# A nanobody interface on a Persicobacter N-acetyltransferase

A phenylalanine on a β-strand was the most distinctive residue of this site on an N-acetyltransferase from Persicobacter. Together with an isoleucine and a helix leucine, it offered a nanobody a nonpolar surface among charged side chains and loops.

Target sequence: MMEKRKIEQIHPVLCHRIRQQVMWPDQPLSFVQLDQDEEGIHHGYYTEDKLVGVLSWFFEDGKAQFRKFAVLPEFQSKGIGTELLTYGLDEMRRLSVKQVWCNARIEKSDFYTRFGLERTTERFQRKGKEYVIMRMNLT

Starting nanobody (VHH): QVQLQESGGGLVQPGGSLRLSCAASGTISKFSFMGWYRQAPGKERELVASILSKNSTNYAESVEGRFTISRDNVKNTLYLQMNSLKPEDTAMYYCRDIKSGSWGQGTQVTVSS

Here is the predicted structure of the unmutated complex.
Amino acid sequence: MMEKRKIEQIHPVLCHRIRQQVMWPDQPLSFVQLDQDEEGIHHGYYTEDKLVGVLSWFFEDGKAQFRKFAVLPEFQSKGIGTELLTYGLDEMRRLSVKQVWCNARIEKSDFYTRFGLERTTERFQRKGKEYVIMRMNLT
Amino acid sequence: QVQLQESGGGLVQPGGSLRLSCAASGTISKFSFMGWYRQAPGKERELVASILSKNSTNYAESVEGRFTISRDNVKNTLYLQMNSLKPEDTAMYYCRDIKSGSWGQGTQVTVSS
Repeated sequence: MMEKRKIEQIHPVLCHRIRQQVMWPDQPLSFVQLDQDEEGIHHGYYTEDKLVGVLSWFFEDGKAQFRKFAVLPEFQSKGIGTELLTYGLDEMRRLSVKQVWCNARIEKSDFYTRFGLERTTERFQRKGKEYVIMRMNLT
Repeated sequence: QVQLQESGGGLVQPGGSLRLSCAASGTISKFSFMGWYRQAPGKERELVASILSKNSTNYAESVEGRFTISRDNVKNTLYLQMNSLKPEDTAMYYCRDIKSGSWGQGTQVTVSS
């Protein structure tokens, strides 16, 4: 049981190393920095005072896109991803966001359906990975 | 770090208008996330309107089409234009810097005939 856990807003600089380590370990740190990082809300999951998971939210036209959802490998499959995304979705509802969406890697897309996101027919490749756009209306 | 001071509340008849202002001291970036919230007696504080970036404003369904949130970055001021006011809009109104979690002290809006 992770009794010393918390989820909080964090500065995007804290996200970059975890993004690199989890998503693009063979790329430089600059590869995982987003131009819009200063325009987003970033959440961090801490356990035992260690930052182990991150998720970033960006906003346009009443919709929120989440990006760069990453949990350190040694902390995966422990419910941390579920807690972090659940927290983020609740925050979007409190902000009256009408829809959330993401560019999901195909092999990870089943995870998001459990939260109510649905796959669209829009698929694409980027930087050697295949993605599907997933969306959910918030009510 | 951010101090927020609301003003512009008052007593108004149904159908009237008010413009609330929230003056901020300290650093508000051009990308800060700001919101107006309200709390009626015996109710929980609820979001009324938010700016979540330069081109994303959100409104509670109850104020749809009647309220407009805006920001003046030169004056470090957040506004809420409230039109077609109803008795149900009676509440203490608070501005909030969503990223820091800071709240203002609030300004009372009372809509009664």

All structures and binding outcomes here were computed, not measured. Residues are numbered sequentially along each chain, with no antibody numbering scheme.

In the starting model, the binder's CDR1 lay against target Glu39, while CDR2 covered target Phe59 and reached the loops around Gly62 and Ser96. Binder Leu47 in the framework and Ile98 in CDR3 both met target Leu95.

## CDR1 and CDR2 around target Phe59

Per the model, mutating binder phenylalanine 33 to alanine enhanced recognition of the target. The CDR1 ring had rested on target Glu39, Gly40, Ile41 and Phe59, whereas alanine made no lasting contact. Binder Ser53, however, now packed against target Phe59, so removing the ring may have let CDR2 settle more closely. This variant became the best design so far.

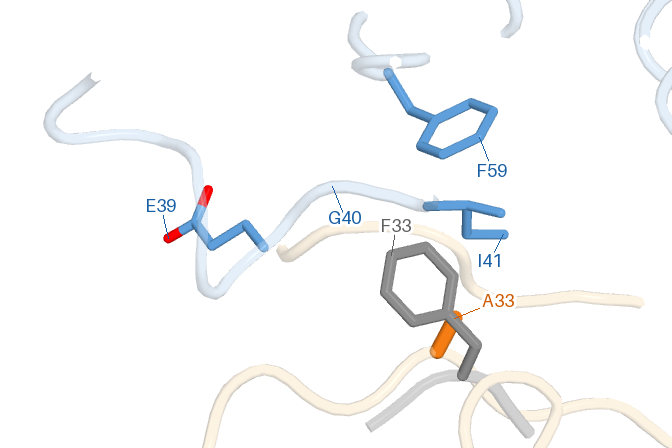
Binder phenylalanine 33 to alanine, with the old side chain in gray, the new one in orange, and target Glu39, Gly40, Ile41 and Phe59 in blue. Only one of the repeated predictions is pictured each time, with dashes for its possible hydrogen bonds; the text follows the consensus of the predictions, so the two can differ.

In the asparagine 58 to serine variant, the binder's predicted hold on the target was weaker. Both side chains lay against target Ser96, and serine added a hydrogen bond to that residue's backbone. The contacts therefore did not explain the loss. Binder Asn58 was kept.

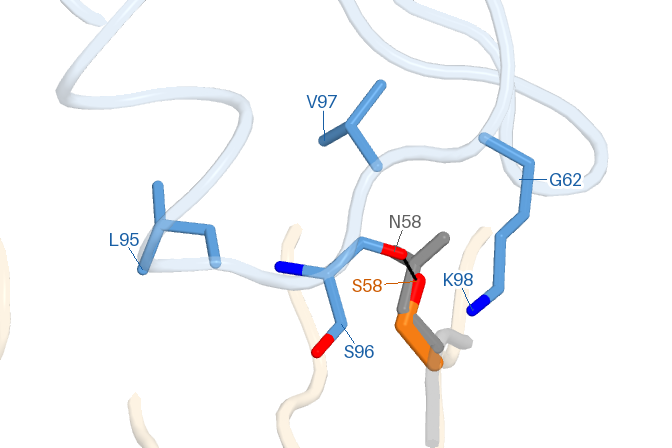
Binder asparagine 58 to serine, beside target Gly62 and Leu95 through Lys98.

Next came binder phenylalanine 31 to glycine together with serine 53 to glutamine. The pair helped predicted binding. Gly31 gave up most of the ring's contact with target Glu39. The longer Gln53 kept serine's packing and backbone hydrogen bond at target Phe59, added hydrogen bonds to target Gln36 and Glu39, and lay against target Glu39 and Phe58.

Nearby, binder Lys54 formed a salt bridge with target Glu60 and binder Asn58 reached target Val97. Binder Leu52 left target Leu95, and binder Asn55 lost its backbone bond to target Asp61. Neither mutation could be credited alone, and both were carried forward.

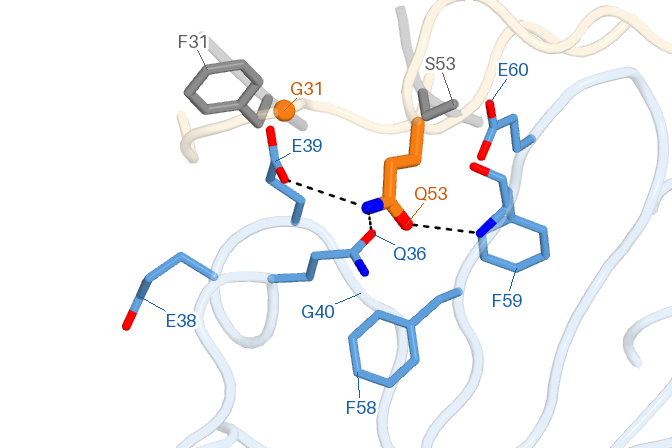
Binder phenylalanine 31 to glycine and serine 53 to glutamine, with target Gln36, Glu39, Phe58, Phe59 and Glu60.

According to the model, changing binder glutamine 53 to glycine improved recognition. Glutamine's hydrogen bonds disappeared, and glycine only grazed target Glu39 and Phe59. Meanwhile binder Leu52 regained target Leu95, binder Lys99 bonded to the backbone of target Gly40, and binder Lys54 traded its salt bridge with target Glu60 for packing against target Glu39. Better seating of these neighbours may have outweighed polar contacts that must compete with water. This became the best design so far.

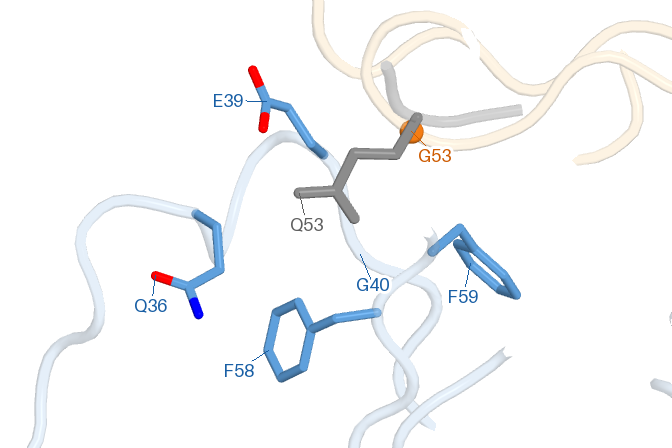
Binder glutamine 53 to glycine, near target Gln36, Glu39, Gly40, Phe58 and Phe59.

## CDR2 along the target's backbone

With tyrosine 59 changed to glutamate, the binder's modelled hold was essentially unchanged. Either residue bonded to target Lys98 through its own backbone, which probably explained why the side chain mattered little. The added negative charge produced no salt bridge with that lysine, and the mutation was not adopted.

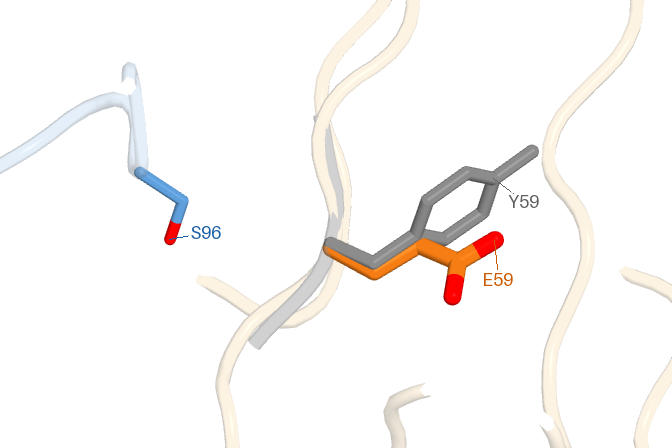
Binder tyrosine 59 to glutamate, shown with target Ser96.

Another variant took binder glycine 53 to arginine. It hurt predicted binding severely. Where glycine had sat lightly against target Glu39 and Phe59, the binder could no longer be placed reliably. Arginine might seem suited to such acidic surroundings, but its bulk plausibly prevented the loop from coming close. Binder Gly53 stayed.

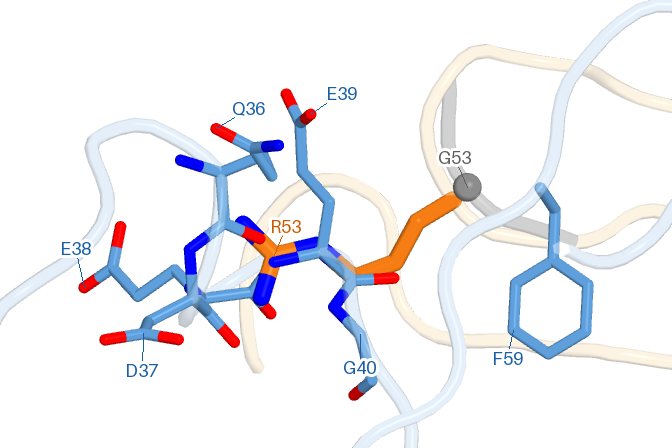
Binder glycine 53 to arginine, laid onto the earlier design's pose, with target Gln36 through Gly40 and Phe59.

Per the model, mutating binder asparagine 58 to tryptophan greatly impaired recognition. Asparagine had fitted against target Ser96 and Val97, while the variant had no dependable binding arrangement. The indole was perhaps too large to lie along this target loop, although the earlier serine result suggested that being small was not enough. The mutation was dropped.

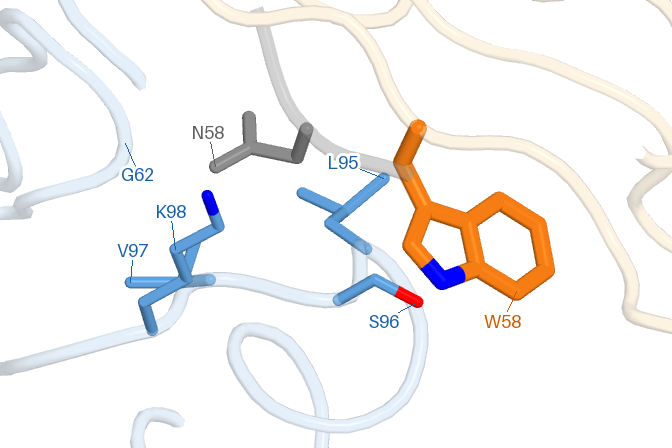
Binder asparagine 58 to tryptophan, with target Gly62 and Leu95 through Lys98.

In the variant combining glycine 31 to alanine with glycine 53 to arginine, the binder's predicted hold was far weaker. The glycines had brushed the target around Glu38, Glu39 and Phe59, and their replacements left the binder's position uncertain. Arginine alone had already done comparable harm, so little could be concluded about alanine. Neither was kept.

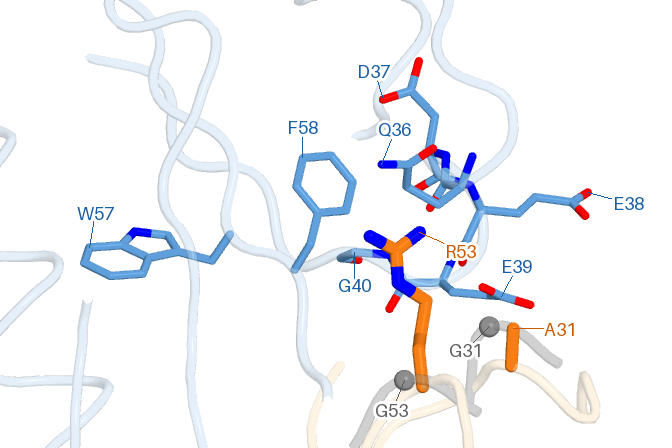
Binder glycine 31 to alanine and glycine 53 to arginine, laid onto the earlier design's pose, with target Gln36 through Gly40, Trp57 and Phe58.

Consider binder serine 56 to glycine. It sharply reduced predicted binding. Serine had nestled against target Phe59 and Glu60 and hydrogen-bonded to the backbone of target Gly62, whereas glycine only skimmed target Asp61 and Gly62. A short side chain bearing a hydroxyl seemed well suited to anchoring CDR2 at this turn, and binder Ser56 was retained.

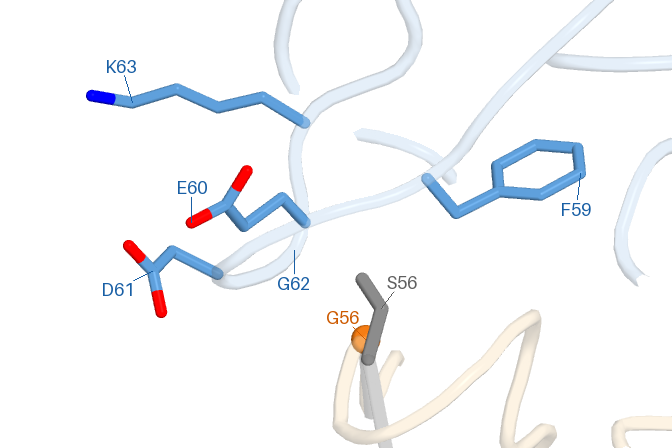
Binder serine 56 to glycine, beside target Phe59 through Lys63.

## The acidic edge and the middle of CDR2

The model indicated that changing binder glycine 31 to tyrosine left recognition about the same. Glycine had scarcely reached target Glu38 and Glu39. Tyrosine leaned on target Glu39, and binder Lys54 gained a salt bridge to the same residue. These additions brought no clear benefit, possibly because contacts with a water-exposed glutamate are worth little. Binder Gly31 remained.

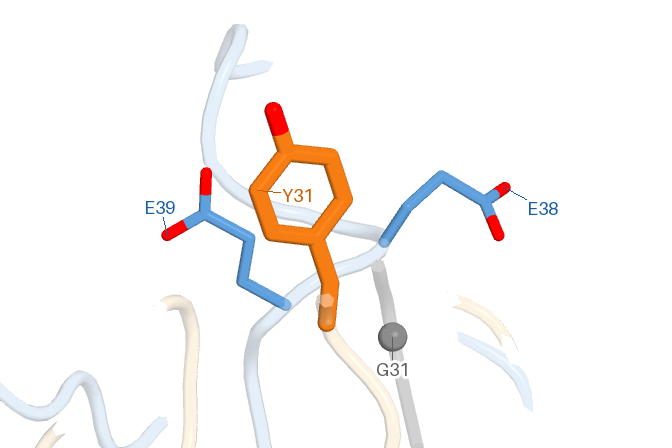
Binder glycine 31 to tyrosine, with target Glu38 and Glu39.

With lysine 54 changed to histidine and asparagine 58 to glutamine, the binder's computed hold was weaker. Histidine replaced lysine's packing on target Glu39 with glancing contact at target Glu39 and Phe59, while glutamine still met target Ser96 and Val97. Losing a positive charge near glutamate or lengthening the amide could each have contributed. The pair was set aside.

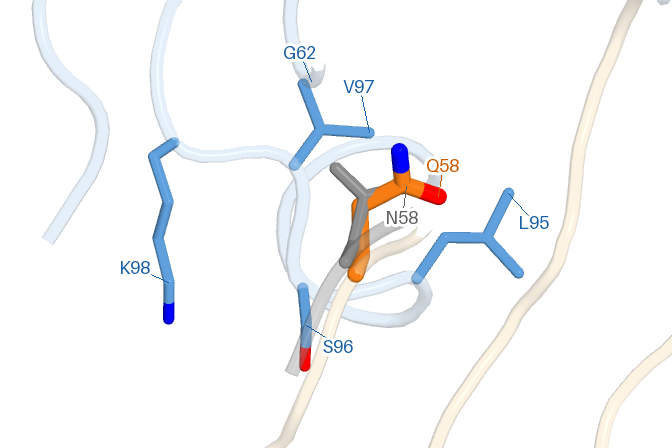
Binder asparagine 58 to glutamine, with target Gly62 and Leu95 through Lys98.

Binder lysine 54 to proline was then paired with serine 56 to glycine. Together they hurt predicted binding badly. Proline hardly reached target Glu39 and Phe59, and glycine again lacked serine's packing and its hydrogen bond to target Gly62. Because removing that serine had been very costly by itself, this variant did not reveal proline's share. Both mutations were discarded.

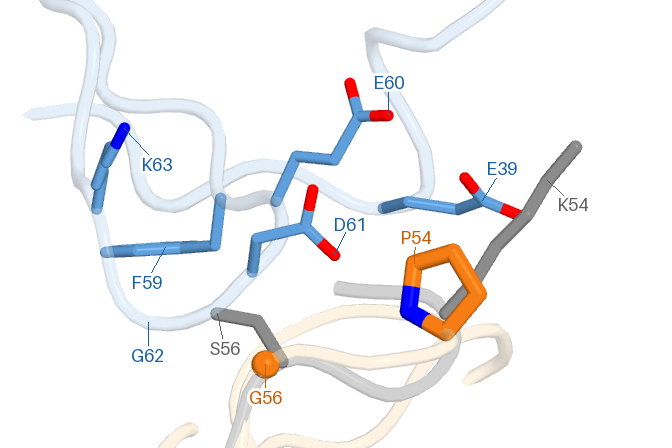
Binder lysine 54 to proline and serine 56 to glycine, with target Glu39 and Phe59 through Lys63.

## The nonpolar patch and its flanking loops

Per the model, mutating binder leucine 52 to tryptophan strongly impaired recognition. Leucine had bridged target Phe59 and Leu95, but with tryptophan no convincing placement of the binder emerged. Both side chains are hydrophobic, so the likely problem was fitting a broad, rigid ring into a space that suited a branched chain. Binder Leu52 was kept.

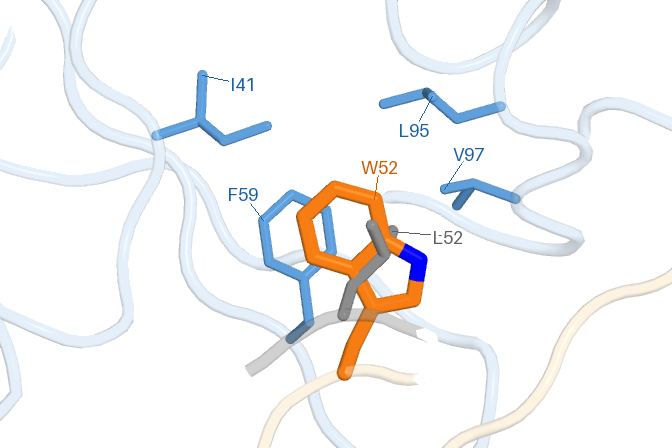
Binder leucine 52 to tryptophan, with target Ile41, Phe59, Leu95 and Val97.

In the threonine 57 to histidine variant, the binder's hold was predicted to be weaker. Threonine had only grazed target Gly62, and histidine found no stable partner. Binder Asn58 lost its contact with target Val97, although binder Lys54 gained a salt bridge to target Glu39. The β-branched threonine may have helped indirectly by keeping its strand in shape, and it stayed in the design.

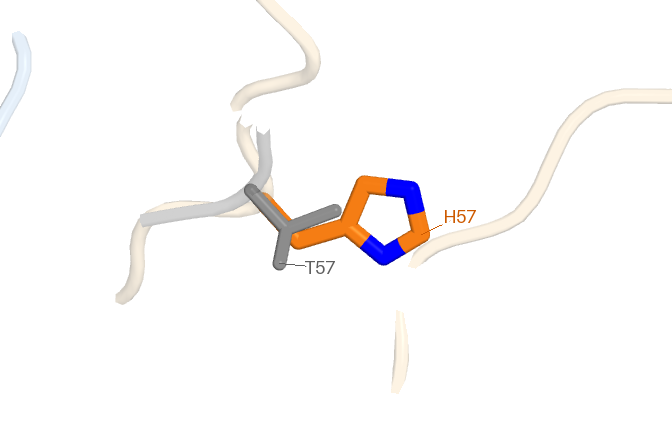
Binder threonine 57 to histidine, with no target residue close enough to be drawn.

Take binder glycine 31 to histidine combined with asparagine 58 to leucine. Predicted binding fell steeply. Histidine gained packing against target Glu39, while leucine met target Gly62 and Val97 and left Ser96. Binder Leu47 also lost target Ser96, binder Ser50 lost its hydrogen bond to the backbone of target Leu95, and binder Tyr59 no longer bonded to target Lys98. The clustering of these losses suggested that leucine had disturbed the fit, but it was not tested alone. Neither mutation was adopted.

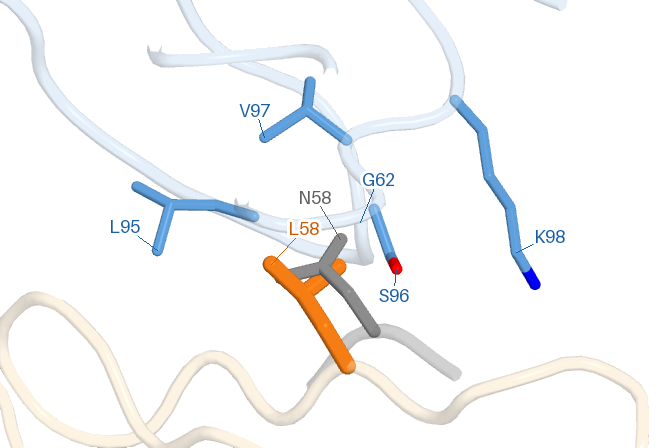
Binder asparagine 58 to leucine, with target Gly62 and Leu95 through Lys98.

## Binder lysines near target Glu38 and Glu39

In the model, changing binder lysine 30 to arginine left recognition essentially intact. Both side chains carried a positive charge and made only marginal contact with target Glu38, consistent with a conservative swap at the rim of the interface. The best design so far kept its lysine.

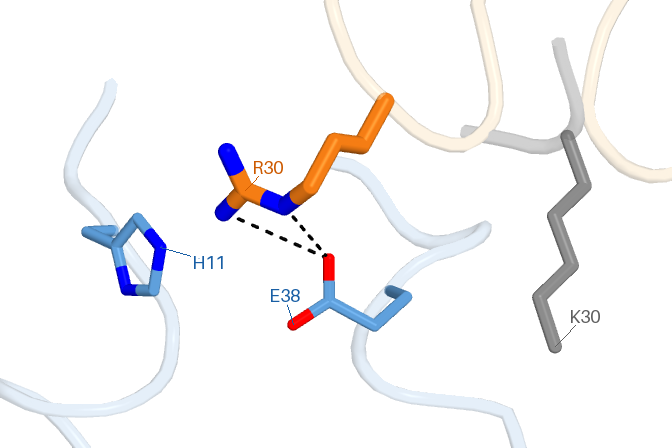
Binder lysine 30 to arginine, with the old binder laid onto the new pose beside target His11 and Glu38.

In the variant with lysine 54 to proline alone, the binder's expected hold was much weaker. Packing against target Glu39 gave way to a hydrogen bond between the backbones of binder Pro54 and target Asp61. Binder Asn55 made a similar bond to target Gly62, while binder Tyr59 lost its bond to target Lys98. Proline's constrained ring may have reshaped CDR2, creating local bonds at the expense of the wider fit. The mutation was rejected.

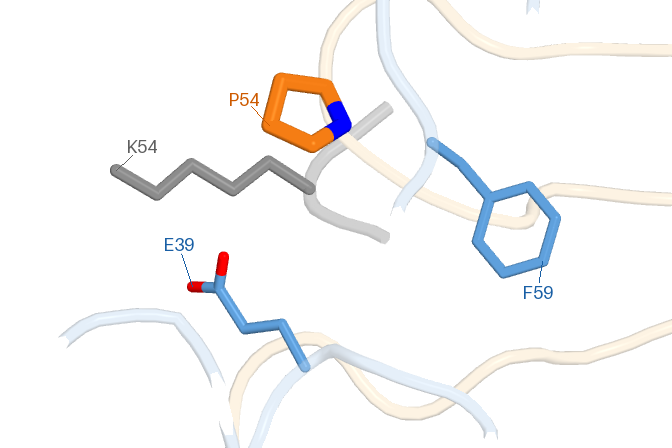
Binder lysine 54 to proline, with target Glu39 and Phe59.

Binder lysine 54 to tyrosine was combined with threonine 57 to glutamine. This hurt predicted binding. Tyrosine only brushed target Glu39, where lysine had packed, and glutamine stayed as loosely associated with target Gly62 as threonine had been. The cost could have come from the lost charge and packing, the lost β-branching, or both. The pair was not carried forward.

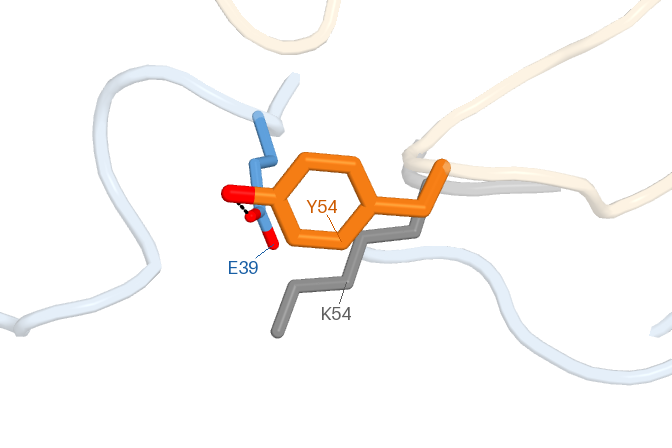
Binder lysine 54 to tyrosine, beside target Glu39.

## The interface as a whole

The best design overall carried binder phenylalanine 31 to glycine, phenylalanine 33 to alanine and serine 53 to glycine, the last reached by way of glutamine. Its predicted binding was far better than that of the starting nanobody, and its interface was modelled with confidence.

Final sequence: QVQLQESGGGLVQPGGSLRLSCAASGTISKGSAMGWYRQAPGKERELVASILGKNSTNYAESVEGRFTISRDNVKNTLYLQMNSLKPEDTAMYYCRDIKSGSWGQGTQVTVSS

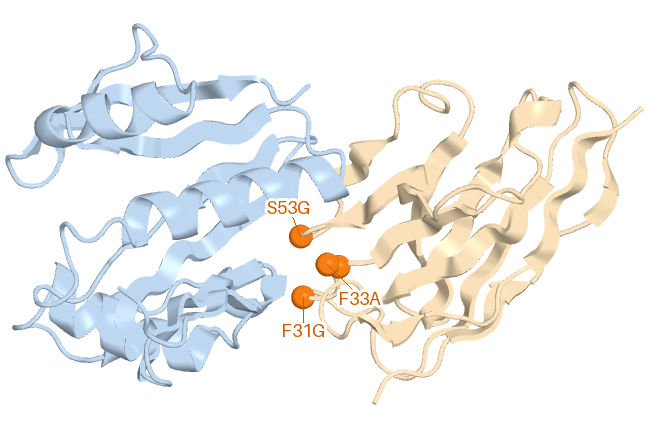
The whole final complex, with the target in pale blue, the binder in pale orange and the side chains that differ from the start as orange spheres.

The predictions favored medium-sized aliphatic side chains on the nonpolar patch, with binder Leu52 spanning target Phe59 and Leu95. Binder Leu47 and Ile98, which were never varied, also covered target Leu95. Beside the patch, compact polar residues did best: binder Ser56 bonded to the backbone of target Gly62, and binder Asn58 fitted against target Ser96 and Val97. Binder Ser50 and Lys99, also unvaried, supplied further hydrogen bonds to the target's backbone, while the backbone of binder Tyr59 held target Lys98.

Elsewhere on the binder, the predictions favored very small residues at positions 33 and 53, lysine at 54 beside target Glu39, and threonine at 57. Binder positions 30, 31 and 59 tolerated the single mutations tried. The binder changes to avoid were tryptophan at 52 or 58, arginine at 53, proline at 54 and glycine at 56, and no variant that replaced Asn58 fared well. Overall, the modelled target appeared to reward a closely seated CDR2 more than added bulk or extra polar contacts.